Engineer: A lysine on a loop of our target, the nickel metallochaperone HypA from the DPANN group, meets both acidic and aromatic side chains of the starting minibinder.

Target: MHEIAVANRIIEEAKRQKEDVRALKVEVGELAEISAKEVEEALKQMVDWEVEVGFVESKIKCSCGFEGRARIVDRGHGYCVFNCPDCGASGKSMSVLEGGEIKIVGVG

Starting binder: NNSFRLSDAAGEESEGLPLAAFNLSPGNPEAVRRVMEFVAEAPDYSPREKILIVHYLLRRYGPDDPEVRRTYERLRRRLRAEAAAAQ

Co-folded model of the target and the binder:
Amino acid sequence: MHEIAVANRIIEEAKRQKEDVRALKVEVGELAEISAKEVEEALKQMVDWEVEVGFVESKIKCSCGFEGRARIVDRGHGYCVFNCPDCGASGKSMSVLEGGEIKIVGVG
Amino acid sequence: NNSFRLSDAAGEESEGLPLAAFNLSPGNPEAVRRVMEFVAEAPDYSPREKILIVHYLLRRYGPDDPEVRRTYERLRRRLRAEAAAAQ
């Protein structure tokens, strides 16, 4: 039920931003715990708004010098674990520049 | 600016320690356990740092789930032994 919980949080935030929501644009990062497809499907089932969901490819920076797309080690419903493809660093040596979040980018 | 961020993403901290390398939503105990196992094997944390992170995961995502608690206790015991062996 994690995609429903995530979609509900998105819907409630959209309603906080605007009273009579009719349109919603969301970006889902590659490293997010829920896929863009799952988010889109849940949102469209839960509201009759015009829903648009986009995908954002990941980009990480590692202290080893790597900059680029993260290696996804494992994922499933409600989680994504990833590392640096060059050195295997898991967090202390790495930062996520793009594709790590689920964001509302427009409410209309 | 209409941005709203939902992920407990890489870049959060617990006890001053960055929690990069995973995103996790609440409500799925199996997901929490898999993230704990991933953290336990991470090469760029010490055993003591791993204990802090898996404890954070228990408290935030699975404090009332017995499977999550059992996984936490098993990993904590292992990691404490690893920390002792490293001294």

How do they fit together?

Analyst: Every structure and binding outcome here comes from computation, not measurement. That lysine is target K92, met by binder D44, Y45 and E49. Binder residues 21 to 25 pair with the target backbone from G78 to F82, and the binder's first helix covers target Y79 and V81. Binder F4 and L6 lie against a patch around target I10, I102 and I104.

Engineer: Call the best binder so far the parent. What do the edits F4K, A10F and F22L do to it?

Analyst: They are predicted to diminish binding sharply. In the parent, strand residue F4 rests on target E13 and I104, and F22 on target V81, while loop residue A10 hardly reaches the target. Lysine may suit the isoleucine poorly, but this design has no reliable placement to confirm that.

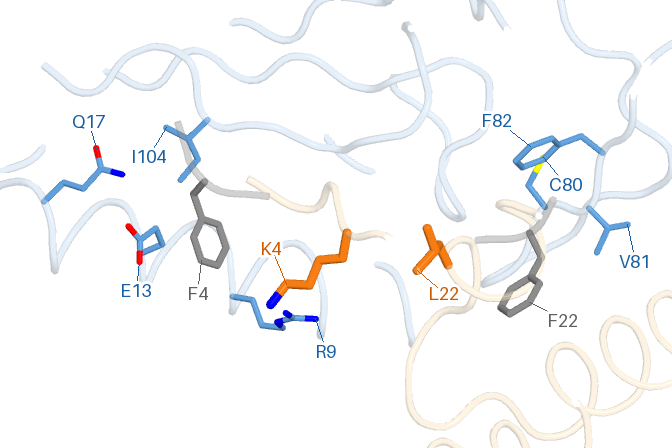
F4K and F22L overlaid on the parent's pose near target E13, V81 and I104, with old side chains gray, new ones orange and target residues blue. The close-ups each come from a single predicted structure, whose polar contacts are dashed; the text counts only contacts that most of the models share.

Engineer: What about the loop edits A20R and S25A?

Analyst: Predicted binding is greatly diminished. Arginine reaches target G91, and alanine keeps the backbone bond to target G78 while adding contact with target E33. Binder A21 loses its backbone bond to target S90, which may outweigh those gains.

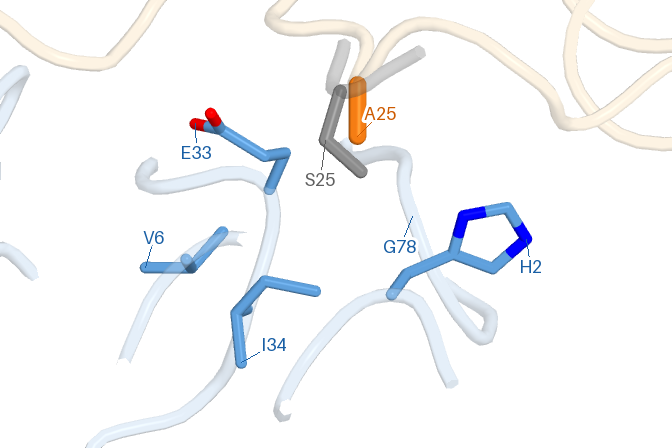
S25A beside target E33 and G78.

Engineer: And A20V with L24A?

Analyst: This pair is also predicted to diminish binding severely. No dependable pose emerges. Both original residues only graze the target, so their contacts don't explain it.

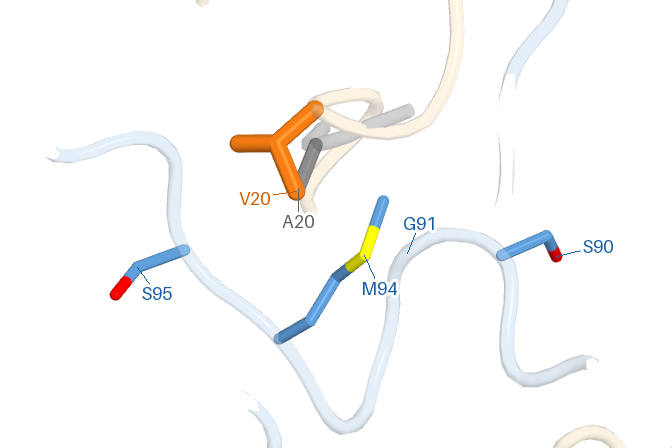
A20V near target S90 and G91.

Engineer: How do A20L, F38Q and Y45Q fare?

Analyst: They greatly diminish modelled binding and leave the pose uncertain. Helix residue F38 covers target V73, V81 and S90 in the parent, and loop residue Y45 holds target K92. Replacing those rings with polar amides plausibly removes useful packing.

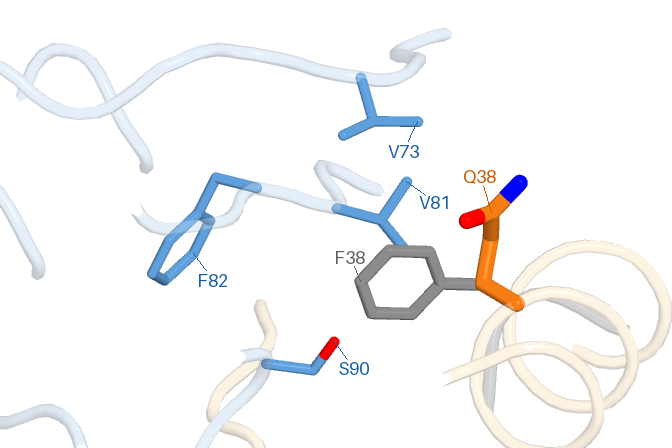
F38Q overlaid on the parent's pose, with target V73, V81 and S90.

Engineer: What happens with A21G and S25A?

Analyst: They are predicted to boost binding, and this design becomes the parent. Glycine gives up alanine's packing but keeps the backbone bonds to target F82 and S90, while A25 settles against target E33 and G78. Binder D44 gains contact with target G91 and S93, so the smaller residue may let that loop nestle closer.

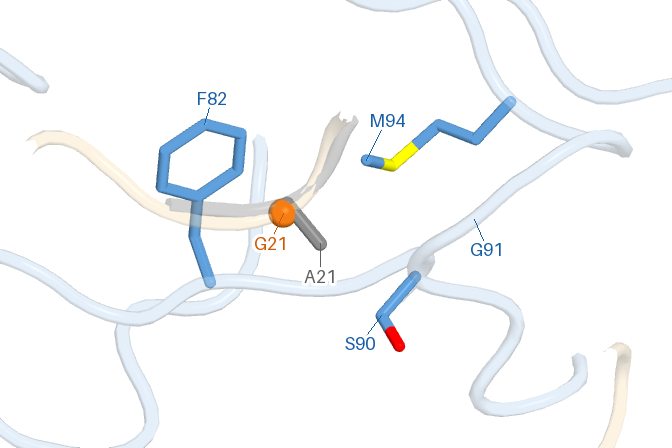
A21G beside target F82 and S90.

Engineer: Suppose the loops then take L6P and G21L.

Analyst: Expect strongly diminished binding. Position 6 trades target R9, I10 and I102 for target V6. Leucine at 21 touches target S90 but loses the backbone bond to it, which suggests crowding.

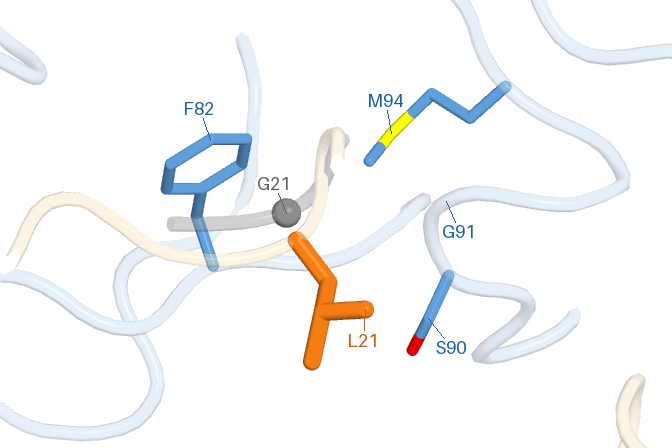
G21L beside target F82 and S90.

Engineer: What of L6Q, L24M and D44S?

Analyst: Together they are predicted to diminish binding. M24 gains contact with target Y79, but Q6 leaves target I10 and I102. Serine at 44 loses aspartate's hydrogen bonds to the target backbone from S90 to S93, probably because a short hydroxyl cannot span a loop as a carboxylate does.

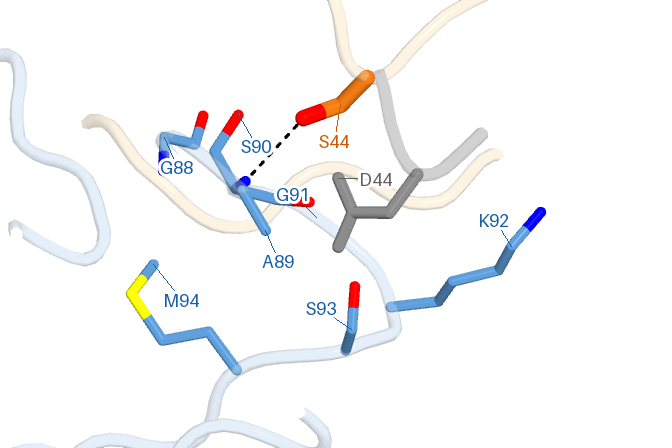
D44S at the target loop from G88 to M94.

Engineer: And L24F with D44E?

Analyst: Binding is predicted to diminish steeply, with no trustworthy pose. Glutamate keeps the charge but may be too long for that target loop. The bulkier ring at strand position 24 could equally be responsible.

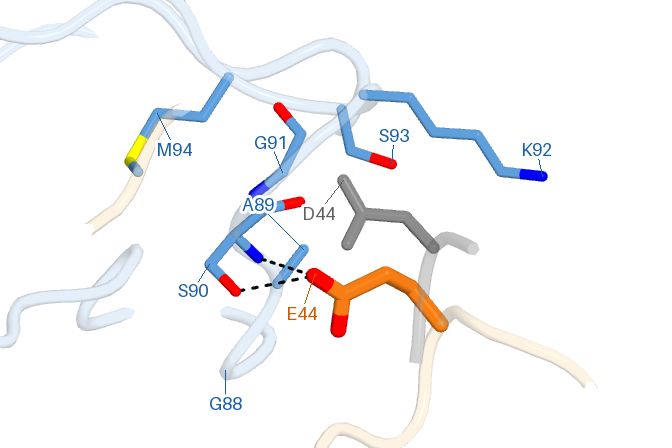
D44E near target S90, G91, K92 and S93.

Engineer: Where do F4H, F22Y and E49A lead?

Analyst: To much diminished binding in the prediction. Y22 still lies on target V81, but H4 loses the packing and backbone bond with target I104. Alanine at 49, in the second helix, removes the salt bridge to target K92. Either loss could matter.

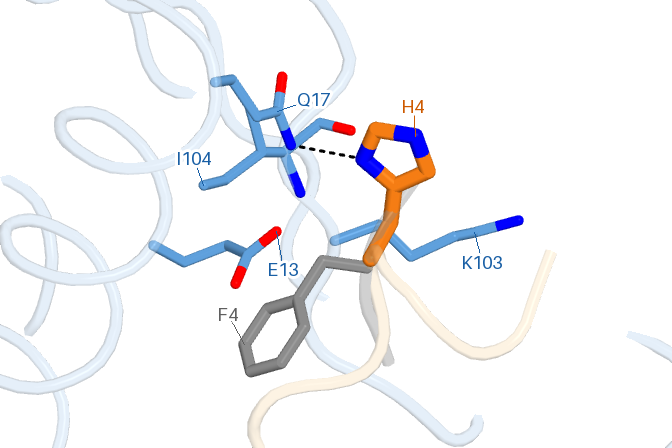
F4H near target E13, K103 and I104.

Engineer: How about A20Y and P26V, both in loops?

Analyst: They are predicted to diminish binding markedly. Tyrosine extends to target M94 and S95, and the V26 backbone bonds to target H2. However, binder F4 slips off target I104 and binder A25 off target E33, so the new contacts may displace better ones.

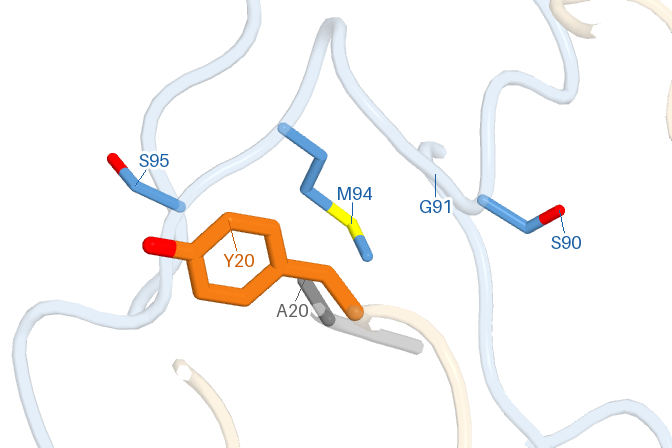
A20Y with target G91, M94 and S95.

Engineer: What do the strand edits N2P and N23A give?

Analyst: Predicted binding is essentially unchanged, and the parent stays. P2 only brushes target Q17. A23 loses asparagine's hydrogen bonds to target L31 and G100, yet keeps its packing and its backbone bond to target C80. The amide appears dispensable.

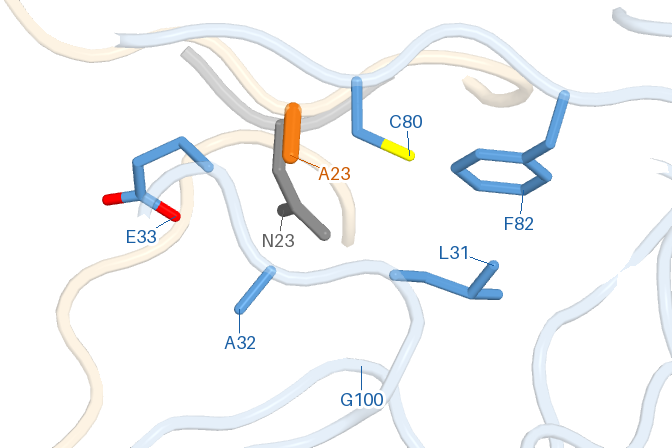
N23A among target L31, A32, E33 and C80.

Engineer: And F4L with A20R?

Analyst: These are predicted to boost binding, and both carry forward. Leucine stays on target E13, though it loses target I104. Arginine's long side chain reaches target S95 and bonds to the target M94 backbone, while binder F38 gains target F82. A20R fared badly earlier, when position 21 was alanine, so its value may depend on the surrounding sequence.

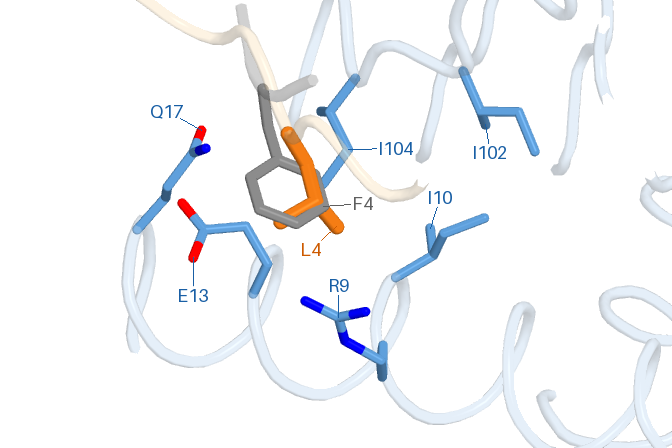
F4L near target I10, E13 and I104.

Engineer: In the first helix, what about A31I and F38Y?

Analyst: They heavily diminish computed binding. I31 remains on target Y79, but Y38 exchanges target F82 and S90 for D74, and binder R34 leaves target Y79. The added hydroxyl or the larger residue at 31 may shift the helix.

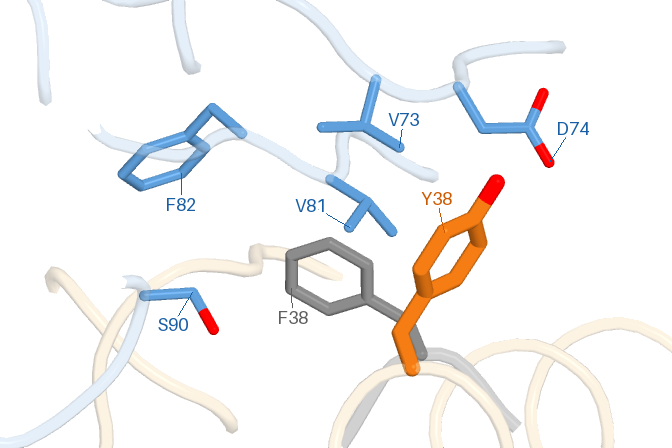
F38Y with target V73, D74, V81 and F82.

Engineer: What follows from L6D and L24T?

Analyst: Binding is expected to diminish greatly. Aspartate forms a salt bridge with target R9, and threonine bonds to the target G78 backbone. But position 6 loses target I10 and I102, and binder A25 loses its packing. The new polar bonds apparently do not compensate.

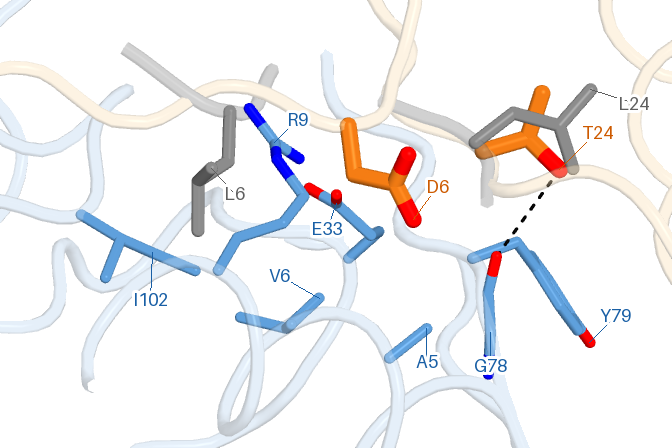
L6D and L24T with target R9, G78 and I102.

Engineer: And F38Q alongside P43I?

Analyst: That design is predicted to diminish binding. Isoleucine keeps proline's loop contacts with target G88 and A89, whereas glutamine retains only target V81 from the ring's footprint. That makes position 38 the likelier cause.

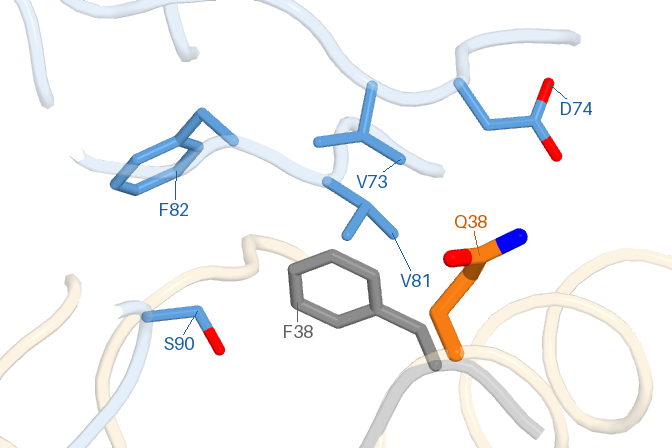
F38Q near target V73, V81 and F82.

Engineer: How do L6P, L17V and N23S compare?

Analyst: They boost predicted binding and give the new parent. Serine keeps the bonds to target L31 and C80, adds one to the target E33 backbone and touches target A32. P6 gives up leucine's packing, and strand position 17 has no lasting contact before or after. The small hydroxyl may fit this loop well, though no edit is isolated.

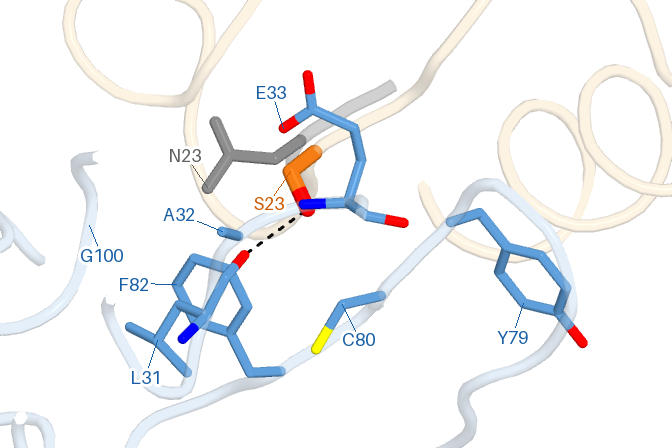
N23S among target L31, A32, E33 and C80.

Engineer: What about F22M and V35I?

Analyst: Modelled binding is sharply diminished. Position 22 only skims the target either way, while helix residue 35 loses its hold on target Y79. Binder S7 and A25 also lose contacts with target E33, hinting at a disturbance in the binder's own packing.

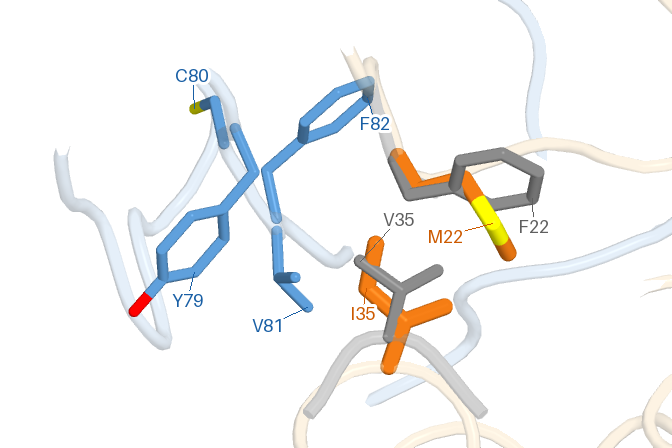
F22M and V35I beside target Y79 and V81.

Engineer: And N1H, R20K and F38H?

Analyst: They are predicted to diminish binding. The terminal residue stays peripheral, and lysine preserves arginine's contacts. H38 bonds to target D74 but leaves target V73, F82 and S90, again suggesting that this patch prefers a nonpolar ring.

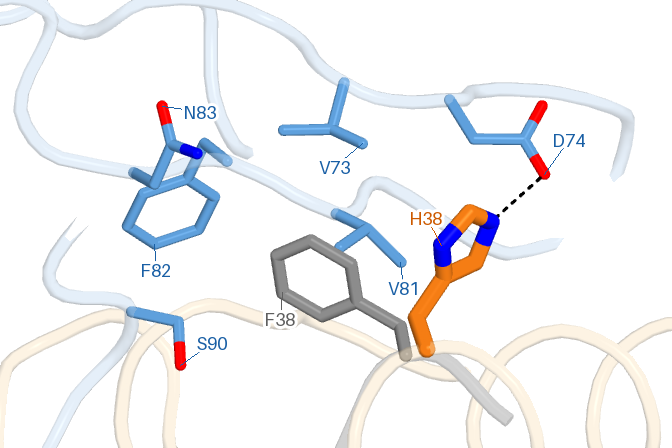
F38H with target V73, D74 and V81.

Engineer: What do N2P and P6L do?

Analyst: Predicted binding holds about level, so the parent stays. P2 swaps a backbone bond with target I104 for contact with target Q17. Leucine lies against target V6, R9 and I102 without a net gain, so that packing seems optional here.

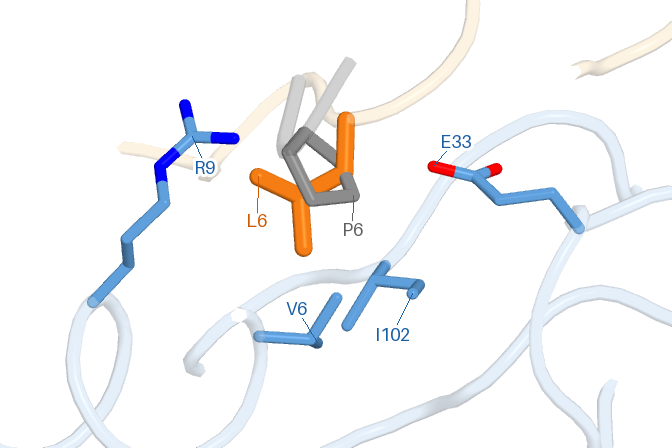
P6L near target V6, R9 and I102.

Engineer: Which design is best overall?

Analyst: The one carrying F4L, L6P, L17V, A20R, A21G, N23S and S25A, which together are predicted to boost binding greatly over the start.

Final binder: NNSLRPSDAAGEESEGVPLRGFSLAPGNPEAVRRVMEFVAEAPDYSPREKILIVHYLLRRYGPDDPEVRRTYERLRRRLRAEAAAAQ

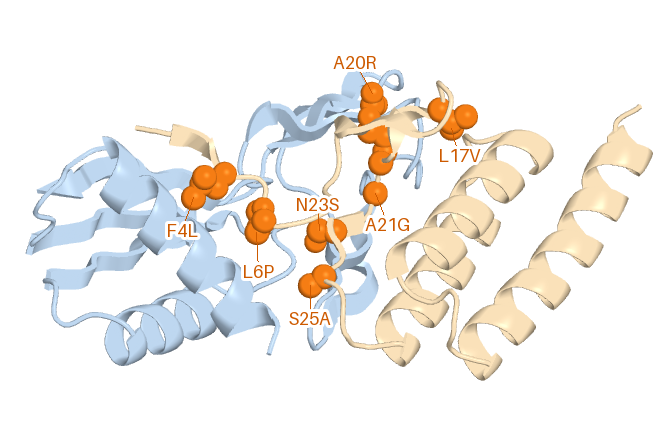
The final complex, with the target pale blue, the binder pale orange and side chains that differ from the start as orange spheres.

Engineer: So what does this target want from a binder?

Analyst: The predictions favor backbone pairing along target G78 to F82, using small binder residues: glycine at 21, serine at 23 and alanine at 25. They favor phenylalanine at 38 over target V73, V81 and F82, with binder A31 and V35 on target Y79. Around target K92, they favor aspartate at 44 for the loop backbone, glutamate at 49 for the salt bridge and, in this setting, arginine at 20. Leucine at 4 covers target I10, I102 and I104 in the final complex, and position 6 can take leucine or proline.

Since the edits come in groups, the cautions are inferences: avoid polar replacements at 4 and 38, bulk at 21, a shorter or longer side chain at 44, and changes at 22 and 24, even though those positions make little contact with the target.